# Fitting an antibody to a RelE/ParE family toxin

How does an antibody grip a surface where positive charges and greasy side chains lie side by side? The largely helical site on this type II toxin-antitoxin RelE/ParE family toxin from Enterobacterales mixes arginines and lysines with leucines and other nonpolar residues.

Target: MACYKLTEDAREDLREIKGFSLKQFGGLVARDYLAGMRVTLQHLAEMPHMGTDEAEDLLPGVWSFPYMSHAIYYRVVTEGITVIGIIHQSRLPRRLLNRER

Starting antibody Fv: VH: EVQLQQSGPELVKPGASVKISCKASGYTSDFSDFNWVKQSHGKSLEWIGDIDTGSGVTSYNQKFKARATLTVDKSSSTAYMELRSLTSEDSAVYYCVKILDDFVEWPLFEVWGTGTTVTVSS VL: DIVMTQSPASLAVSLGQRATISCRASKSVTGSYFSYLHWYQQKPGQPPKLLIYLASNLASGVPVRFSGSGSGTDFTLNIHPVEEEDVATYYCQHSYIDPRTFGSGTKLEIK

Here is the predicted structure of the unmutated complex.
Amino acid sequence: MACYKLTEDAREDLREIKGFSLKQFGGLVARDYLAGMRVTLQHLAEMPHMGTDEAEDLLPGVWSFPYMSHAIYYRVVTEGITVIGIIHQSRLPRRLLNRER
Amino acid sequence: EVQLQQSGPELVKPGASVKISCKASGYTSDFSDFNWVKQSHGKSLEWIGDIDTGSGVTSYNQKFKARATLTVDKSSSTAYMELRSLTSEDSAVYYCVKILDDFVEWPLFEVWGTGTTVTVSS
Amino acid sequence: DIVMTQSPASLAVSLGQRATISCRASKSVTGSYFSYLHWYQQKPGQPPKLLIYLASNLASGVPVRFSGSGSGTDFTLNIHPVEEEDVATYYCQHSYIDPRTFGSGTKLEIK
Repeated sequence: MACYKLTEDAREDLREIKGFSLKQFGGLVARDYLAGMRVTLQHLAEMPHMGTDEAEDLLPGVWSFPYMSHAIYYRVVTEGITVIGIIHQSRLPRRLLNRER
Repeated sequence: EVQLQQSGPELVKPGASVKISCKASGYTSDFSDFNWVKQSHGKSLEWIGDIDTGSGVTSYNQKFKARATLTVDKSSSTAYMELRSLTSEDSAVYYCVKILDDFVEWPLFEVWGTGTTVTVSS
Repeated sequence: DIVMTQSPASLAVSLGQRATISCRASKSVTGSYFSYLHWYQQKPGQPPKLLIYLASNLASGVPVRFSGSGSGTDFTLNIHPVEEEDVATYYCQHSYIDPRTFGSGTKLEIK
């Protein structure tokens, strides 16, 4: 069964997204935004290569997939994917360079 | 193994304030909120509000918004609810509730505090 | 505010039979992906205990004889077979928009 896992850095990214969404848009929007994120992560775990291969532009073995205002960065593993970052589209993904795999 | 320990019962006069504490033990590192719920004798449960532990963002039921303040001390894993300008209608059991969520699995469990009885009498 | 209406207010069921409890929301509590409707059991002197979350998911440690269904505004909790330990008050609650609200409860008794 395909599954996804989060690095601690990716978990922190999600905490920041939750806090921002709560402050800017309130609880309903924040809950639905995060619900859609979970659904998207599960779809990526089931079909890991539907994203964009970032090997040349960022890091070997890293893939990306857009979700709403964010980009999901992940590695493909035997059981599905490991998410290494969830970065707002206005930010540079270079912040991923020193993150755990 | 997560437990929520609430402060003891309160007997107070009308017009006073009460501040109830709720200390979490055993688990502290996920997407968590503290929620507060009132249960009056012979009445259903009422949601007072919540506070997101990570951001400190609060949301209040309009019924309580003018009189309630929710805070959290992350270093001690303790949430507080202050309720001001008490009347006899505030006599109730107050629960803190922590929802634990690691984002990978659905909310695995919800932990309720032991309850704090507040009695408002002249 | 979304008003949660439970029926019946009380219910007496023979051991081994089915108990059915309804919860109706005054507005939909179904978001883009899930129904934000939950069921609780409360025994005297105890805090409420989560039974069902997101309409149909069993909470950890809850027996499979409890089941939830529904979407939108209409939801149902079923208990089959009813056992002695199920004597309690049951509440529905939504967490879709704030304020989150509870139903007024349904007392289950064994006849």

No design here was made or tested; all structures and binding effects are computed. Antibody residues carry H: (heavy) or L: (light) and are numbered sequentially along each chain, while unprefixed residues are the target's. The parent sequence is the best design so far.

## 1. L:Y33F in CDR-L1

Would one expect L:Y33F to bind less well than the parent sequence? No, comparable binding is predicted. L:Tyr33 lies against Ala35, Gly36 and Val39, and phenylalanine keeps all but Ala35. The hydroxyl seems dispensable on this nonpolar patch, but without a gain, tyrosine stays.

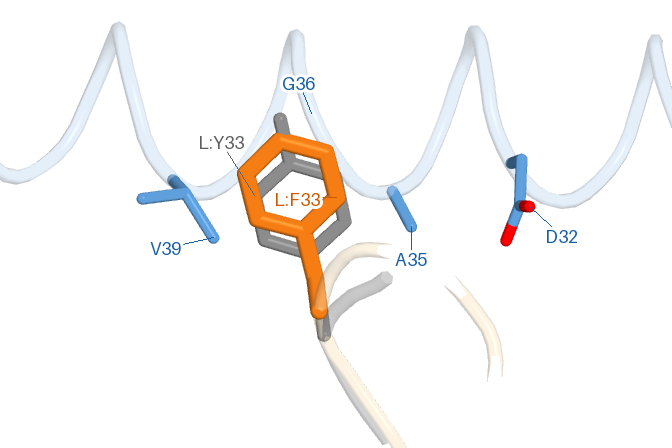
L:Y33F near Asp32, Ala35, Gly36 and Val39, with the old side chain gray, the new one orange and the target blue. Here and below, any dashes link polar atoms that lie close in one sampled model; some don't hold up in repeat predictions, and the text doesn't count them.

## 2. H:D30E, H:D102N and L:Y96R

Are H:D30E, H:D102N and L:Y96R together expected to bind worse than the parent sequence? Yes, worse in the prediction, so they are dropped. H:Glu30 forms a salt bridge with Arg15, which the aspartate only grazed. H:Asn102 keeps the backbone hydrogen bond to Arg11 but lacks the negative charge. L:Arg96 still touches Leu28 and trades a backbone hydrogen bond to Arg31 for a salt bridge with Asp32. New charge pairs do not guarantee a gain, though no single mutation can be blamed.

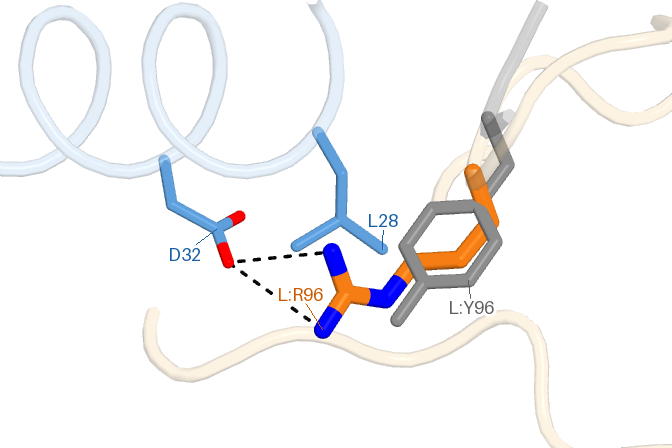
L:Y96R beside Leu28 and Asp32.

## 3. H:F31W, H:D33E and L:F34H

Does combining H:F31W, H:D33E and L:F34H improve modelled binding? No, predicted binding declines, and the parent sequence stands. H:Trp31 adds Lys18 to the phenylalanine's contacts with Leu14 and Arg15. However, H:Glu33 loses the salt bridge to Lys18, and L:His34 only brushes Ala35, where phenylalanine packed. The lost bridge is a plausible cause, but is not tested alone.

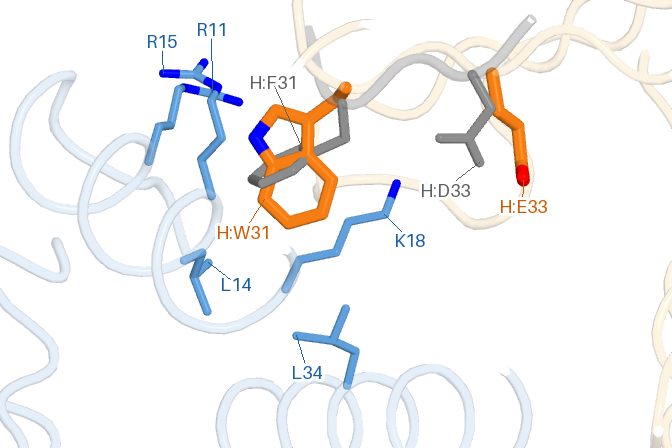
H:F31W and H:D33E near Arg11, Leu14, Arg15, Lys18 and Leu34.

## 4. H:S55L in CDR-H2

What does H:S55L do to binding? Predicted binding becomes much weaker, so serine stays. H:Ser55 skims Gly19, Leu22 and Lys23, whereas the leucine design cannot be placed reliably on the target. Perhaps the loop lies too close to this helix to fit a larger side chain.

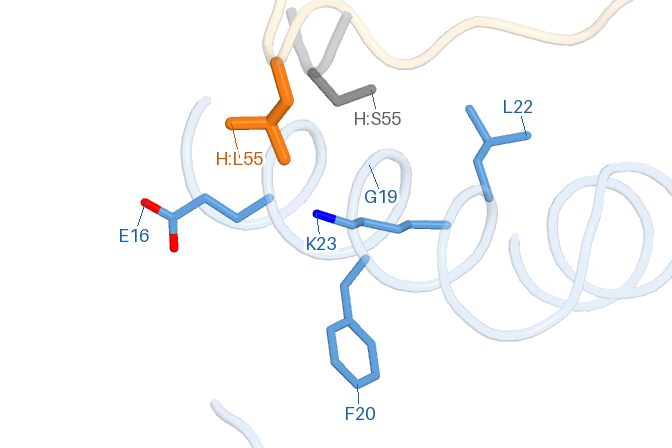
H:S55L beside Glu16, Gly19, Phe20, Leu22 and Lys23.

## 5. H:D102E in CDR-H3

Would H:D102E bind any differently from the parent sequence? Yes, far more weakly by prediction, and it is discarded. H:Asp102 makes a backbone hydrogen bond to Arg11, which the similarly sized asparagine preserved in design 2. Glutamate yields no trustworthy complex. Since the charge is unchanged, its extra length may be the problem.

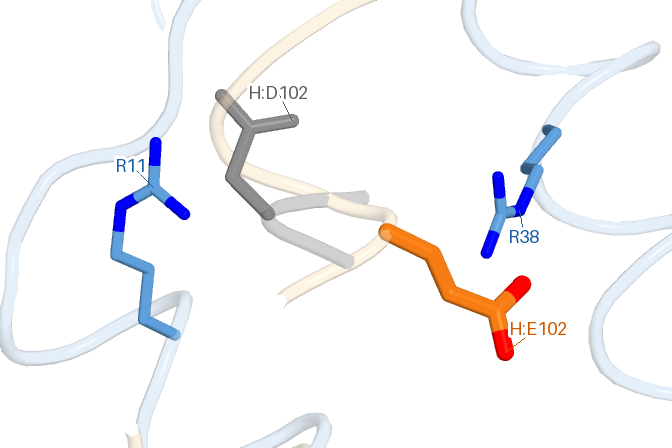
H:D102E near Arg11 and Arg38, with the variant laid onto the earlier design's pose.

## 6. L:S32I in CDR-L1

Is L:S32I predicted to bind less well than the parent sequence? No, similar binding is predicted, and serine is retained. L:Ser32 hardly reaches Asp32, and isoleucine finds no lasting contact. Nearby, L:Tyr36 settles against Arg31, which loses both its salt bridge with L:Asp98 and its unfavorable closeness to L:Arg100. These shifts may cancel.

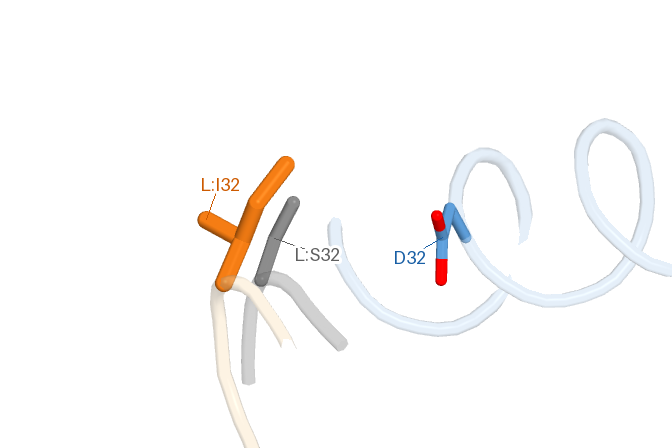
L:S32I beside the target's Asp32.

## 7. H:F31I, H:D52E and L:Y96F

Is a design with H:F31I, H:D52E and L:Y96F expected to bind worse? Yes, far worse in the computation, so none is kept. In the parent sequence, H:Phe31 covers Leu14 and Arg15, H:Asp52 pairs with Lys18 and touches Leu22, and L:Tyr96 meets Leu28 and Arg31. Each swap looks conservative, yet the design has no dependable binding position, leaving no contacts to identify the cause.

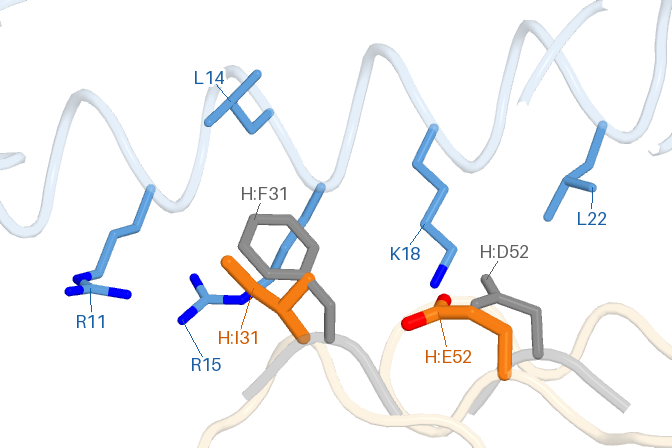
H:F31I and H:D52E near Arg11, Leu14, Arg15, Lys18 and Leu22.

## 8. H:G54N in CDR-H2

Does H:G54N improve on the parent sequence? Yes, predicted binding improves. Glycine has no side chain and makes no consistent contact, whereas H:Asn54 rests against Arg15. H:Phe31 also gains contact with Arg11. A modest polar side chain probably fills unused space beside the charged helix, and this design becomes the parent sequence.

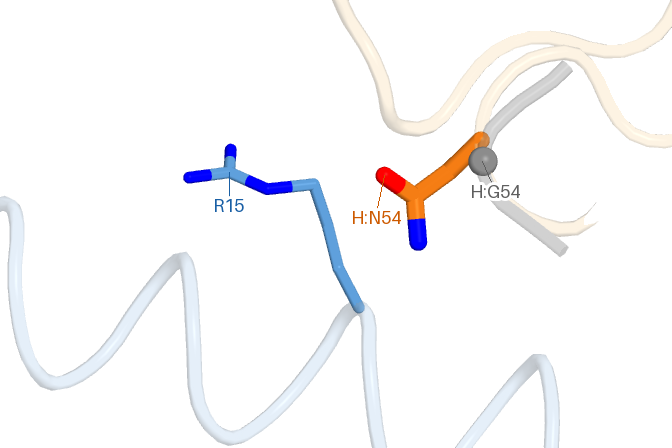
H:G54N beside Arg15.

## 9. L:S35N in CDR-L1

What consequence does L:S35N have? Essentially none is predicted, so serine remains. Neither serine nor asparagine engages the target steadily here, which probably explains why exchanging these polar residues matters little.

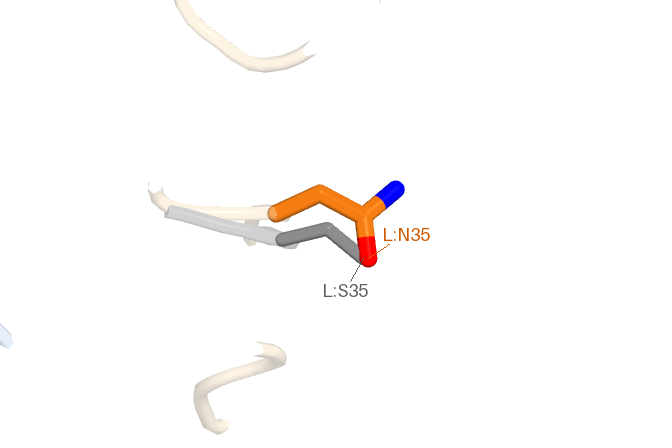
L:S35N, with no target residue close enough to be drawn.

## 10. L:F34E in CDR-L1

Would L:F34E change how well the antibody is predicted to bind? No, modelled binding is about the same, and the parent sequence stands. L:Phe34 lies on Ala35 and Val39, while glutamate just grazes Ala35. Losing the ring at so little cost suggests that this contact contributes little.

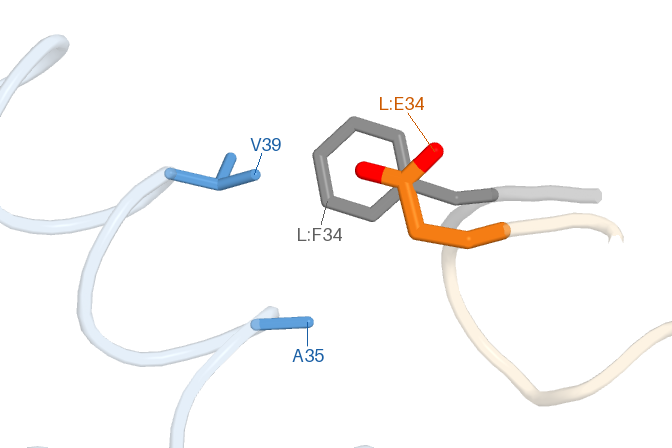
L:F34E near Ala35 and Val39.

## 11. H:D101E in CDR-H3

Would one expect H:D101E to bind less well? Yes, predicted binding is weaker, so aspartate stays. Both acids form a salt bridge with Arg38, but neighboring H:Asp102 now exchanges its backbone hydrogen bond to Arg11 for a salt bridge. The longer side chain may preserve its own pairing at the expense of the loop's fit.

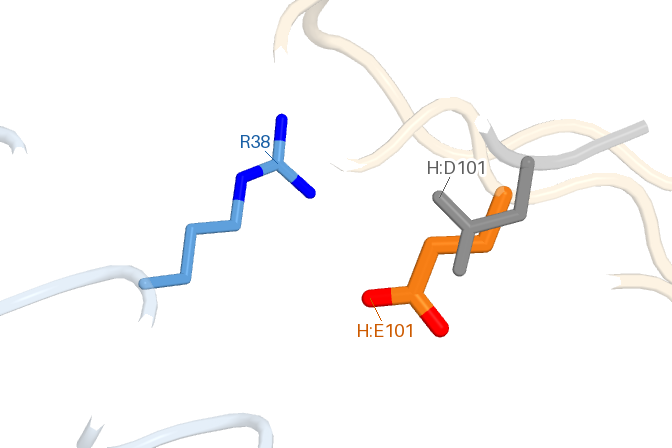
H:D101E beside Arg38.

## 12. H:S29L, L:S35N and L:S95Y

Should H:S29L, L:S35N and L:S95Y together weaken modelled binding? No, it is predicted to stay about level, and they are set aside. The first two positions stay clear of the target before and after. L:Tyr95 keeps the serine's backbone hydrogen bond to Arg31 and adds packing there, while H:Asp30 loses its packing against Arg15. Gain and loss may offset each other.

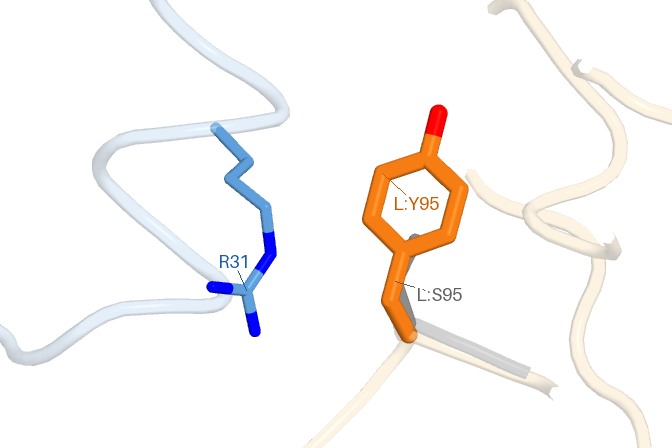
L:S95Y beside Arg31.

## 13. H:V57E in CDR-H2

Is computed binding improved by H:V57E? No, predicted binding falls sharply, so valine stays. H:Val57 sits against Leu22 and Lys23, and with glutamate no credible complex emerges. An acid might seem to suit a lysine, but this spot probably needs nonpolar contact with the leucine and the lysine's hydrocarbon stem.

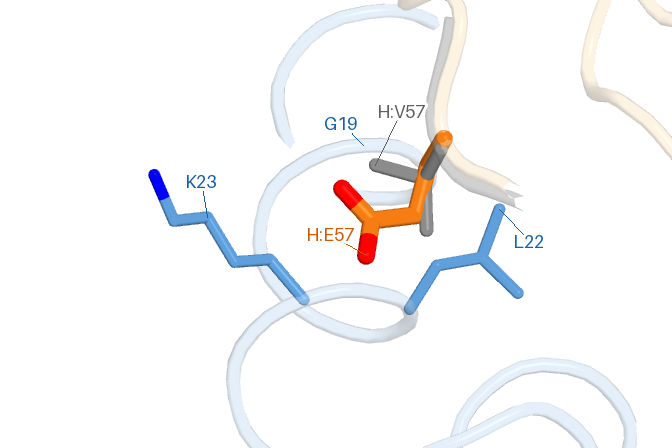
H:V57E near Gly19, Leu22 and Lys23.

## 14. H:D30T in CDR-H1

What follows from H:D30T? Predicted binding becomes much stronger, giving a new parent sequence. H:Asp30 had a salt bridge with Arg15. H:Thr30 instead hydrogen-bonds to Arg11, nestles against Arg11 and Leu14, and makes a backbone hydrogen bond to Arg15.

H:Ser29 also gains a backbone hydrogen bond to Arg15, and H:Phe31 leaves Arg11 and reaches Lys18 and Leu34, although L:Tyr36 loses its hydrogen bond to Asp32. Threonine's hydroxyl and methyl groups seem to match this mixed surface better than a charge does.

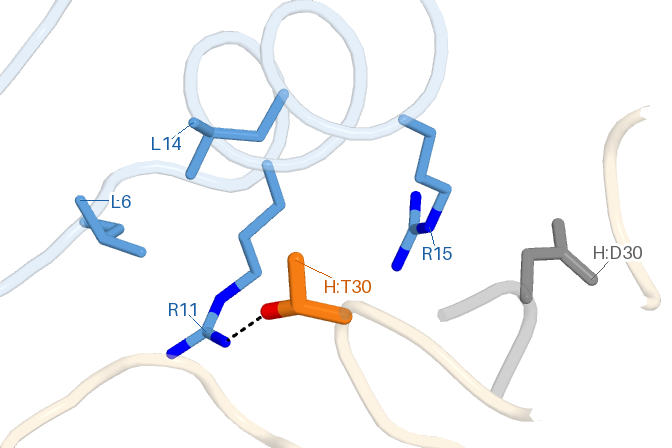
H:D30T near Leu6, Arg11, Leu14 and Arg15, with the old binder laid onto the new pose.

## 15. H:F31L, H:W106G and L:F34E

Would H:F31L, H:W106G and L:F34E together bind any differently? Yes, more strongly by prediction, and all three enter the parent sequence. H:Leu31 keeps Leu14, Arg15 and Lys18 but loses Leu34. H:Gly106 gives up the tryptophan's contact with Arg38, and L:Glu34 only skims Ala35.

Elsewhere, L:Tyr36 regains its hydrogen bond to Asp32 and leans on Arg31, while H:Ser29 loses its bond to Arg15 and L:Tyr33 leaves Val39. The contacts do not clearly explain the gain. L:F34E alone was neutral in an earlier parent sequence, and neither heavy-chain mutation is tested separately.

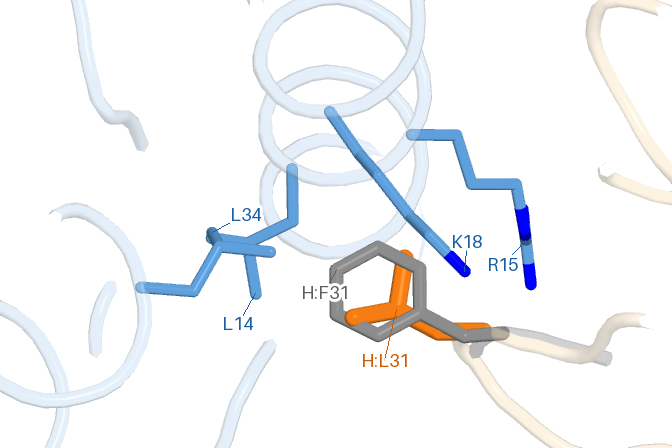
H:F31L beside Leu14, Arg15, Lys18 and Leu34.

## 16. H:T30D in CDR-H1

Would one expect H:T30D to bind less well than the parent sequence? Yes, predicted binding is far weaker, so threonine stays. Aspartate forms salt bridges with Arg11 and Arg15, but loses Leu14 and approaches the like-charged Glu8. In CDR-H3, H:Asp102 loses its backbone hydrogen bond to Arg11, H:Phe103 shifts from Leu6 toward Tyr4, and H:Val104 from Tyr4 toward Lys5. As in design 14, close fit appears to outweigh charge pairing here.

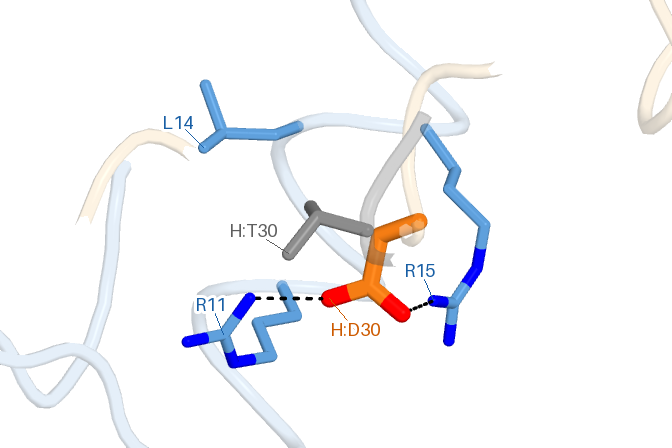
H:T30D near Arg11, Leu14 and Arg15.

## What the predictions favor

The best design is design 15, which carries H:D30T, H:F31L, H:G54N, H:W106G and L:F34E. It has a confidently modelled interface and is predicted to bind far better than the start.

Final antibody Fv: VH: EVQLQQSGPELVKPGASVKISCKASGYTSTLSDFNWVKQSHGKSLEWIGDIDTNSGVTSYNQKFKARATLTVDKSSSTAYMELRSLTSEDSAVYYCVKILDDFVEGPLFEVWGTGTTVTVSS VL: DIVMTQSPASLAVSLGQRATISCRASKSVTGSYESYLHWYQQKPGQPPKLLIYLASNLASGVPVRFSGSGSGTDFTLNIHPVEEEDVATYYCQHSYIDPRTFGSGTKLEIK

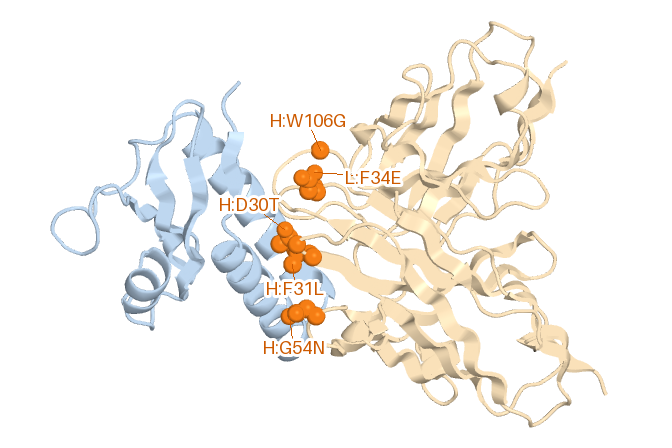
The final complex, with the target pale blue, the antibody pale orange and side chains that differ from the start as orange spheres.

The predictions favor threonine at H:30 against Arg11 and Leu14, asparagine at H:54 beside Arg15, and nonpolar side chains at H:31 and H:57 along the same helix. H:Phe103, never mutated, lies among Leu6, Leu14, Leu34, Met37, Arg38 and Leu41 and appears to be the hydrophobic anchor.

Short acids supply the charge pairs: H:Asp33 and H:Asp52 with Lys18, H:Asp101 with Arg38, H:Asp102 with Arg11, and L:Asp98 with Arg31. L:Tyr36 and L:Tyr96 help hold the region from Leu28 to Asp32, while L:32 to L:35 tolerate several substitutions.

The predictions disfavor bulk at H:55, an acid at H:30 or H:57, and lengthening H:Asp101 or H:Asp102 to glutamate. The same lengthening at H:33 and H:52 is suspect, though seen only in combinations. On this positively charged site, a negative charge seems to help only where its side chain also fits.